# Side-chain requirements of a minibinder against a Shewanella DUF4402 protein

The target was a DUF4402 domain-containing protein from Shewanella, and the sequence used may represent a single domain of it.

Target sequence: MLTTFILASVIGQTSFNLVVPLQIAETQSINLGDIANLASARCRVVLNLRSGDACVESEWGPGVIHISGAADESVMIHLSPVYAGDISFIPLLSNGTQSDKYLVQDGGLDISIGGELILQKPLTLTQYQISYMVEVNYQ

Its site consisted of two exposed strand edges with largely hydrophobic side chains between them. The starting design was an 86-residue minibinder.

Starting sequence: GERRYEREFDGAPRVSETDPDGRRARFRLPVNFNNPAPPGLRVETEPLDPSDPRASLKRVVIEADDDVSDEEVEAAFEEIRAFLAQ

The predicted pose of the binder on its target:
Amino acid sequence: MLTTFILASVIGQTSFNLVVPLQIAETQSINLGDIANLASARCRVVLNLRSGDACVESEWGPGVIHISGAADESVMIHLSPVYAGDISFIPLLSNGTQSDKYLVQDGGLDISIGGELILQKPLTLTQYQISYMVEVNYQ
Amino acid sequence: GERRYEREFDGAPRVSETDPDGRRARFRLPVNFNNPAPPGLRVETEPLDPSDPRASLKRVVIEADDDVSDEEVEAAFEEIRAFLAQ
């Protein structure tokens, strides 16, 4: 009785699935409009609502970003506040939070970003631009 | 009359960055707002080279009426420099 042993080499296959890279583009910058230059001034923009004791009548609008990624995948969006001397800016999503989960659509996501500006002291200039951070992660 | 000042400052770059594995992206984005102008100052900020999409260098122009002191103009530039570095 001849018994043949076949030595089979097991080669572990490693497969890599390419991830559609997340990308963020700005479609529209946040414009808080005219802010009363007073101590403890506050103005808040979320979607099409603007409120606060410092919100002076003017042109204003929320920002809009476009997120590209894999359709039907879940992402978490995090917004980081800015603290620059006597200015605080708390960026906010459409539901008034700084982070939330979204499902990437076919063609991406358009996200409205607003926020709340707080002045601790009057400022000396008429026109300001500050920066905030957006972070997006696949879940 | 008016006096006009122009300076260049470094600002935070506005570049979307995606991690090498493609699973995280970050972007530093602007927020704009206006205060009522103090009398006698007008300020403009723009990229020094608008053809550079990552241009962190900014040109800041201040126009000041004669009754605005040089110290007030210097304070204004210092405030702008601090904001742009954010």

The binder's third strand, R24 to N34, made backbone hydrogen bonds with target Y128 to V136 on one side and target I30 to I35 on the other. A binder helix lay against target A84, I87, L125 and Y128. All structures and outcomes here were computed, and none was tested experimentally. Each step introduced one or two mutations into the parent sequence, meaning the best design up to that point.

## The central strand and the adjoining helix

The first step, R28M, replaced an arginine that lay across target S131 and M133. With methionine introduced, predicted binding stayed about the same, and the parent was kept. M28 touched only target M133, and binder R14 lost its hydrogen bond to target Q129, suggesting that neither this bond nor the charge at position 28 mattered much.

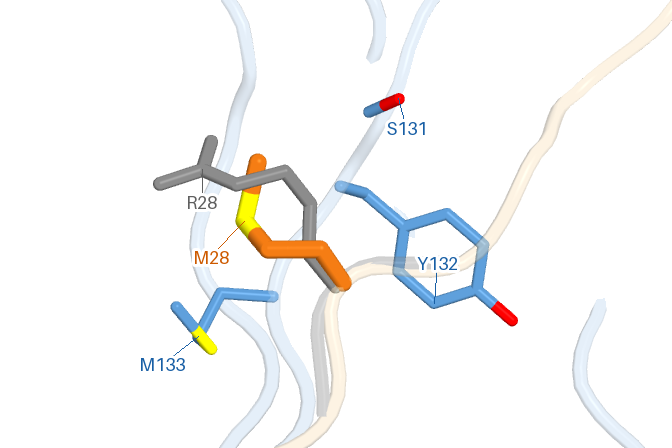
R28M beside target S131, Y132 and M133, with the old side chain in gray, the new one in orange and target residues in blue. Each close-up shows one of several predicted models, with close polar atoms joined by dashes; the text goes by what most predictions agree on, which may be fewer bonds.

F27W+V31L altered two strand residues: F27 rested on target I24 and A25, and V31 sat among target I30, L32, F89 and Y132. Predicted binding after these mutations was reduced, and they were dropped. The complex could not be modelled with confidence. Both replacements were larger, so crowding was plausible, but neither could be blamed individually.

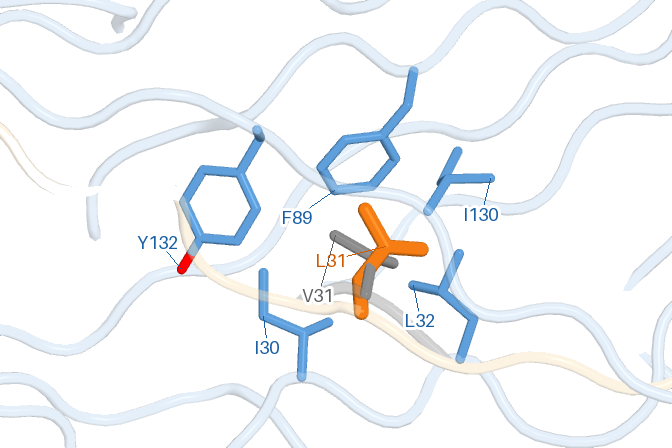
V31L with target I30, L32, F89, I130 and Y132.

F33L replaced a ring surrounded by target L32, I35, L117, L123 and Y128. The variant was predicted to engage the target about as strongly as the parent, which was retained. Leucine reached all of these residues except L123, so aromaticity appeared unnecessary in this pocket.

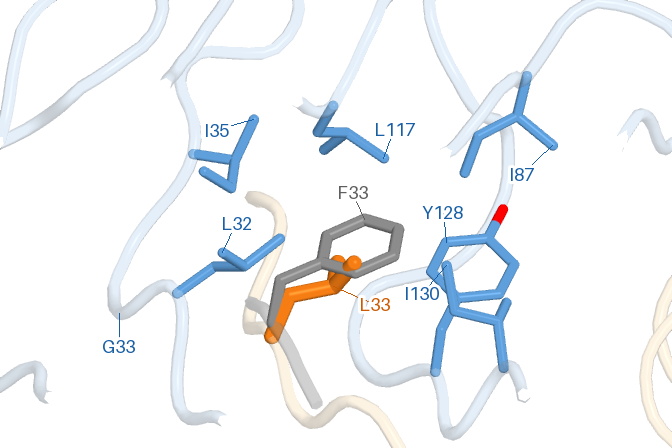
F33L among target L32, I35, L117 and Y128.

R28W+N32R changed the arginine over target S131 and M133, along with an asparagine hydrogen-bonded to target Q129. Under this pair, modelled binding was essentially unaffected, and the parent stood. W28 lay on target M133, while R32 kept its backbone bonds and exchanged target Q129 for contact with N31. Both positions seemed to accommodate bulk without profiting from it.

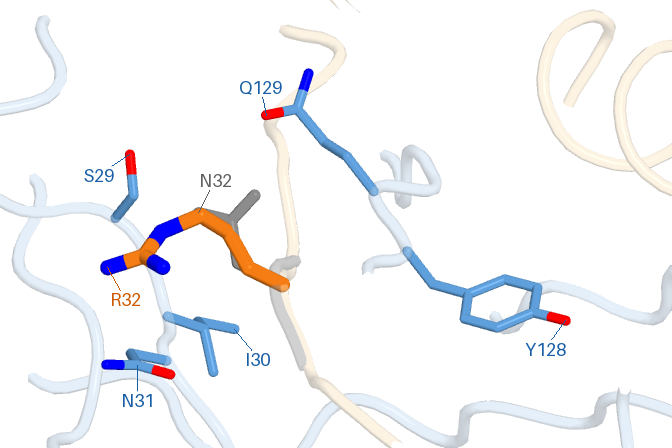
N32R near target S29, I30, N31 and Q129.

F27L substituted an aliphatic side chain for the ring on target I24 and A25. It seemed to leave predicted affinity intact and was not adopted. Leucine preserved both contacts and the backbone bond to target V134, which probably explained the tolerance.

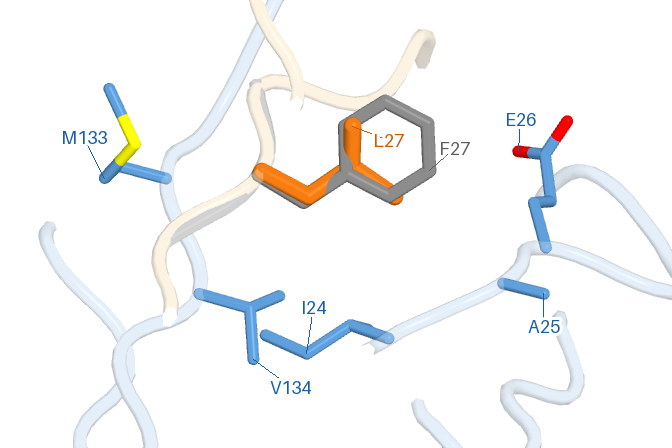
F27L beside target I24, A25 and V134.

N34S+F83I combined a strand mutation with a helix mutation. N34 had hydrogen-bonded to target D34, and F83 had touched target A84, I87 and Y128. The pair was a winner by a large margin in predicted binding and became the parent sequence. S34 kept the backbone pairing but lost the bond to target D34. I83 left target A84 and reached I130, which binder V31 and F33 now also touched. Closer hydrophobic packing around target I130 was a likely cause, although this step could not separate the two mutations.

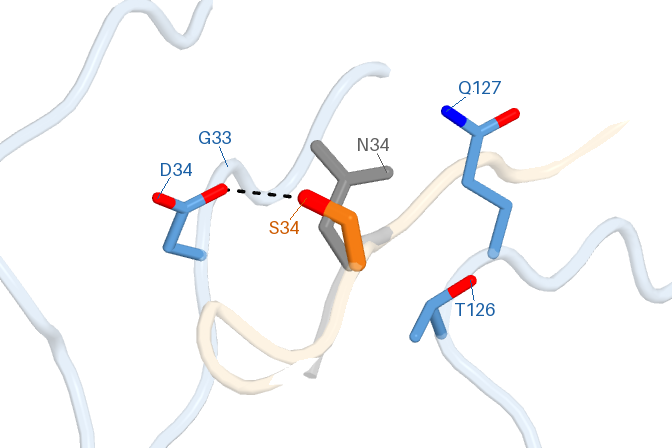
N34S with target G33, D34, T126 and Q127.

## The pocket around target L32, Y128 and I130

F33V+I83Q changed two residues that shared target I87, Y128 and I130, with F33 also reaching target L32, I35, L117 and L123. When both were introduced, predicted binding weakened, and the parent was kept. V33 retained only target L117, Y128 and I130, while Q83 turned to hydrogen-bond with the backbone of target Q129. An underfilled pocket, a polar group at a hydrophobic patch, or both could have been responsible.

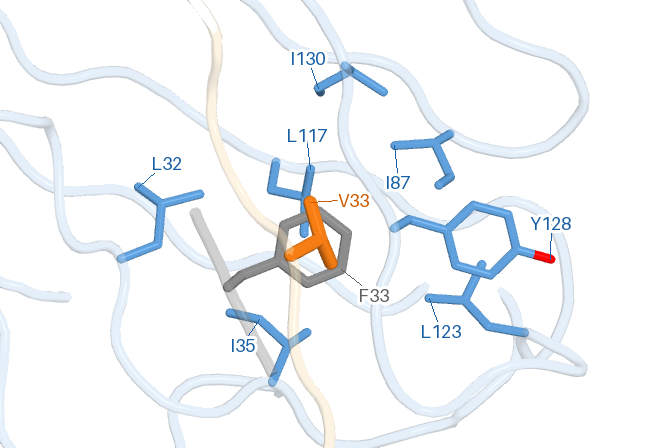
F33V among target L32, I35, I87, L117, L123, Y128 and I130.

F33I replaced the same pocket-filling ring on its own. Computed binding after this mutation was reduced, and it was discarded. Isoleucine missed target I35, I87 and L123, and binder E79 lost its hydrogen bond to target Y128. Since leucine had been tolerated in the earlier parent, shape probably mattered: a side chain branching next to the backbone may not reach as far toward target I35.

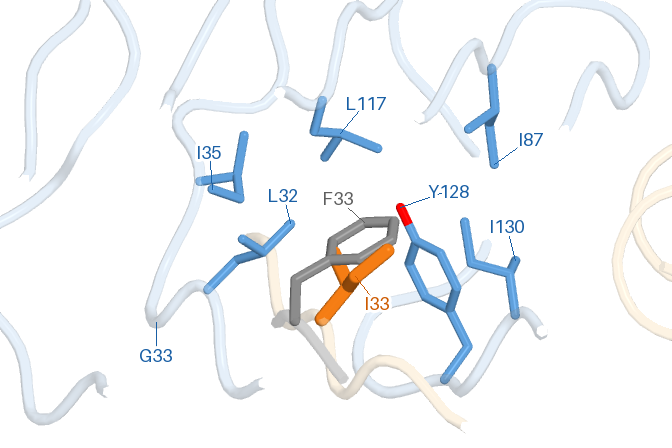
F33I among target L32, I35, I87, L117 and Y128.

## The length of the strand and its neighbouring loop

L29A+S34N shortened a leucine lying on target E26, Y132 and V134, and restored asparagine where serine paired with the backbone of target G33 and I35. The variant was predicted to bind about as strongly as the parent and was not carried forward. A29 still touched target Y132, and N34 recovered its bond to target D34. Because the reversion had no evident cost, F83I was the likelier source of the earlier gain.

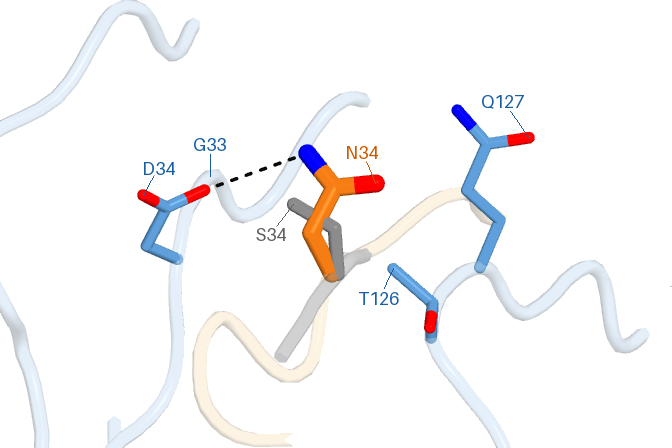
S34N beside target G33, D34 and Q127.

F27H placed a smaller, more polar ring where phenylalanine met target I24 and A25. Under this mutation predicted binding was better, and the variant became the parent sequence. Histidine kept target I24 and the backbone bond to V134, but lost A25. The contacts did not explain the gain, although a polar ring might suit the vicinity of target E26 better than phenylalanine or leucine.

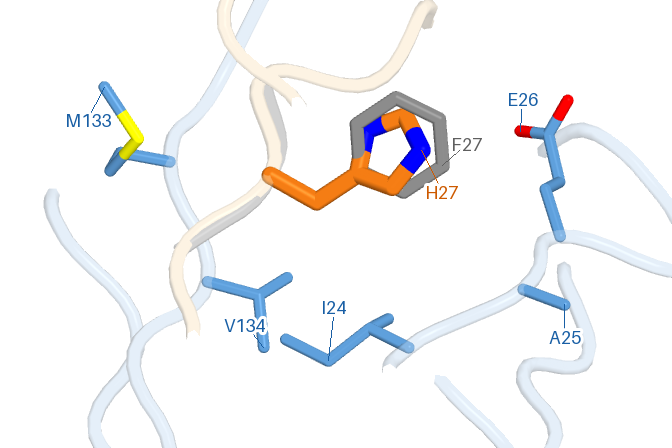
F27H with target I24, A25, E26 and V134.

P38A replaced a loop proline that only grazed target T126. Expected affinity seemed intact, and the parent was retained. Alanine settled against target L125 and T126, and binder N35 bonded to the backbone of target L123, but binder P39 lost target T126. These small shifts may have cancelled out.

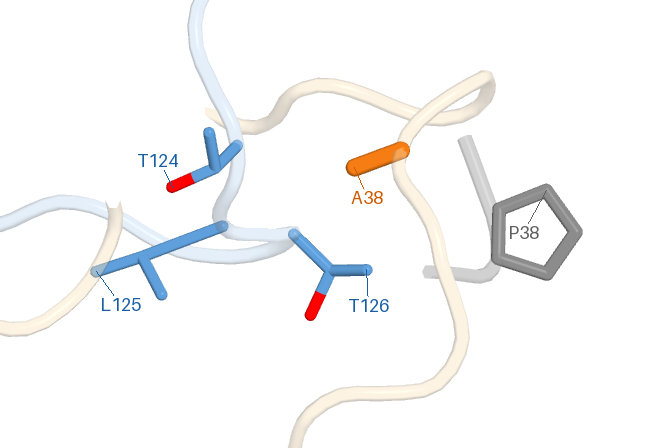
P38A near target T124, L125 and T126, with the old binder laid onto the new pose.

L29A was then made alone, trimming a side chain that touched target E26 and Y132. It was judged neutral for predicted binding and was not adopted. Alanine kept both its contact and its backbone bond with target Y132, suggesting that strand pairing mattered more here than side-chain size.

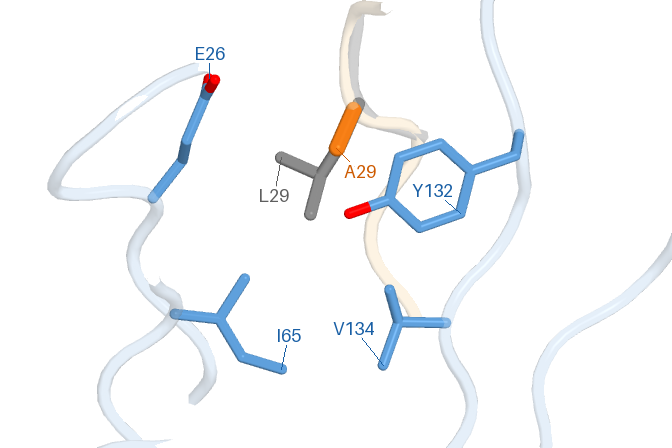
L29A with target E26, I65, Y132 and V134.

N32M removed the amide that hydrogen-bonded to target Q129. With this mutation, modelled binding stayed about the same, leaving the parent in place. Methionine lay along target S29 and Q129 and kept the backbone bonds to I30 and L32. As with arginine at this position, the side-chain bond appeared dispensable.

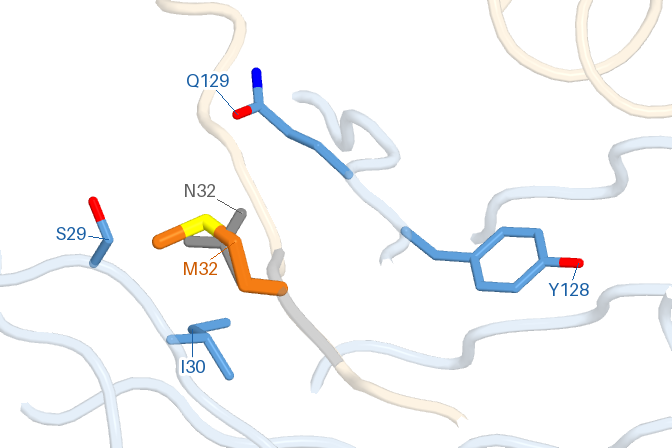
N32M beside target S29, I30 and Q129.

P30A replaced a strand proline resting against target E26 and Q129. Predicted binding afterwards appeared unchanged, and the parent was kept. Alanine, which has the backbone NH that proline lacks, formed main-chain hydrogen bonds with target E26 and I30. Binder F33 meanwhile lost contact with target I87, which may have offset the added bonds.

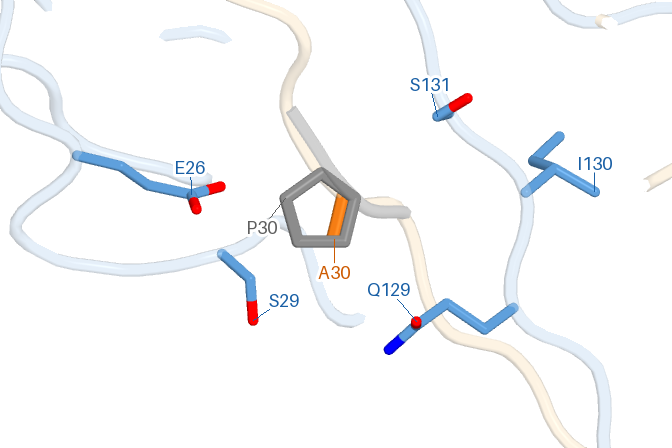
P30A with target E26, S29, I30 and Q129.

R24G removed a side chain that formed a salt bridge with target E135 and touched N137. The variant engaged the target about as strongly as the parent in the prediction, and was not taken forward. Glycine made only glancing contact with target L22, V136 and N137. The salt bridge probably contributed little, as is common for ion pairs open to water.

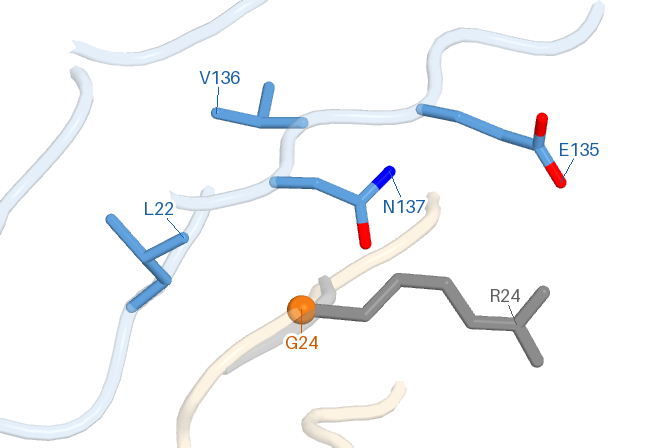
R24G near target L22, E135, V136 and N137.

## The flanking loops and the helix face

N35Y+E79N altered a loop asparagine touching target N37 and a helix glutamate that lay against target L123 and hydrogen-bonded to T124 and Y128. Under this pair predicted binding was far worse, and it was rejected. Y35 added contacts with target I35, L119, L123 and Y128, whereas N79 scarcely reached T124. Binder V31 also lost target I130. Loss of the glutamate's bonds was a plausible cause, but so was intrusion of the tyrosine at the pocket's edge.

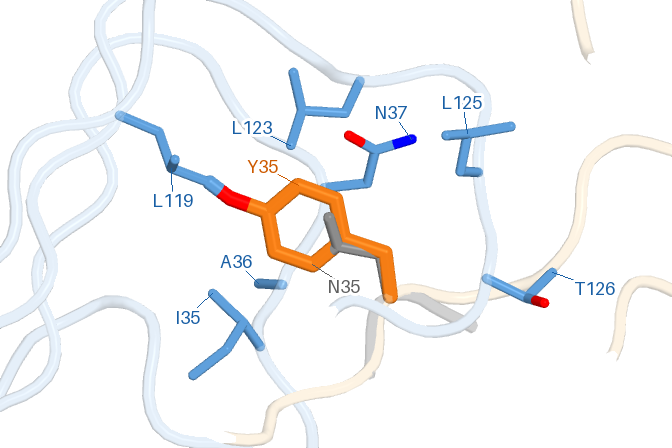
N35Y among target I35, N37, L119, L123 and T126.

R23M changed a loop residue that leaned on target Y138 and paired with its backbone. It seemed to leave computed affinity intact, and the parent stood. Methionine preserved both interactions and added target V19, a peripheral contact that was apparently worth little.

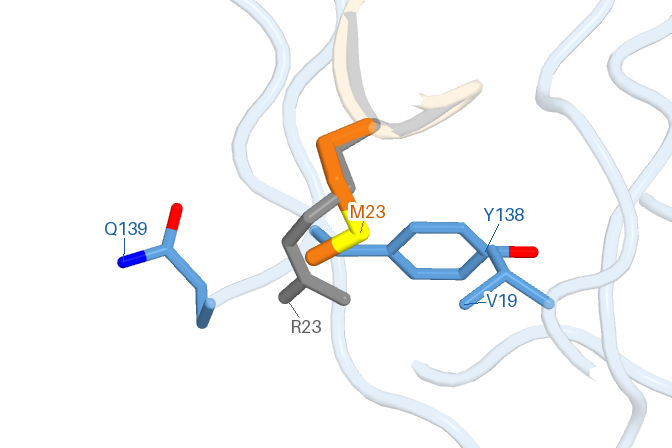
R23M with target V19, Y138 and Q139.

P38A+I83L replaced the proline grazing target T126 and the isoleucine set against target I87, Y128 and I130. The pair lost to the parent in predicted binding and was discarded. The loop shifted just as it had with P38A alone, while L83 kept only target Y128. Since P38A had been neutral, the loss most likely came from I83L, with leucine, like phenylalanine and glutamine, failing to reach target I130.

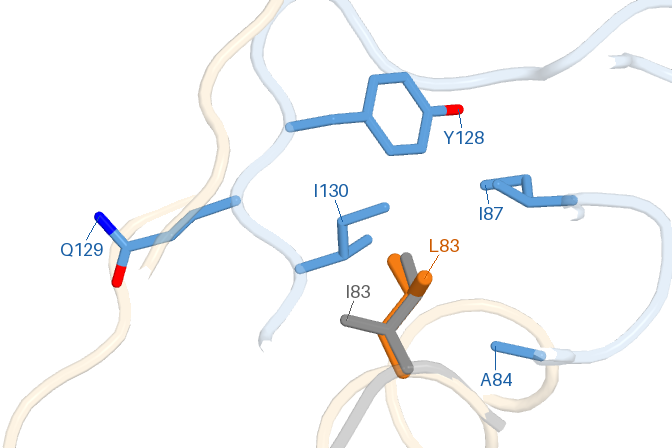
I83L beside target A84, I87, Y128 and I130.

## The interface as a whole

The best design carried F27H+N34S+F83I and was predicted to bind far better than the starting design, with a confidently modelled interface.

Final sequence: GERRYEREFDGAPRVSETDPDGRRARHRLPVNFSNPAPPGLRVETEPLDPSDPRASLKRVVIEADDDVSDEEVEAAFEEIRAILAQ

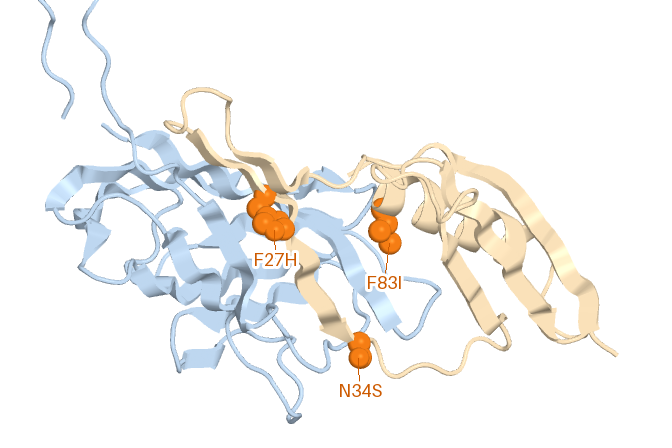
The whole final complex, with the target in pale blue, the binder in pale orange and the side chains changed by F27H+N34S+F83I as orange spheres.

The predictions favored a binder strand paired with both target edges and anchored by binder positions 31, 33 and 83 in the hydrophobic patch around target L32, Y128 and I130. Position 33 suited phenylalanine or leucine, and position 83 did best with isoleucine. Valine remained at 31, where the only alternative was tried in a pair. Histidine was preferred at 27, and glutamate at 79 supplied hydrogen bonds to target T124 and Y128.

Binder positions 23, 24, 28, 29, 30, 32, 34 and 38 tolerated the substitutions tried, and extra contacts there brought no clear predicted benefit. The predictions disfavored isoleucine at 33 and, by inference, leucine at 83. They also argued against F33V+I83Q, F27W+V31L and especially N35Y+E79N, although the cost within each of these pairs could not be assigned to a single mutation.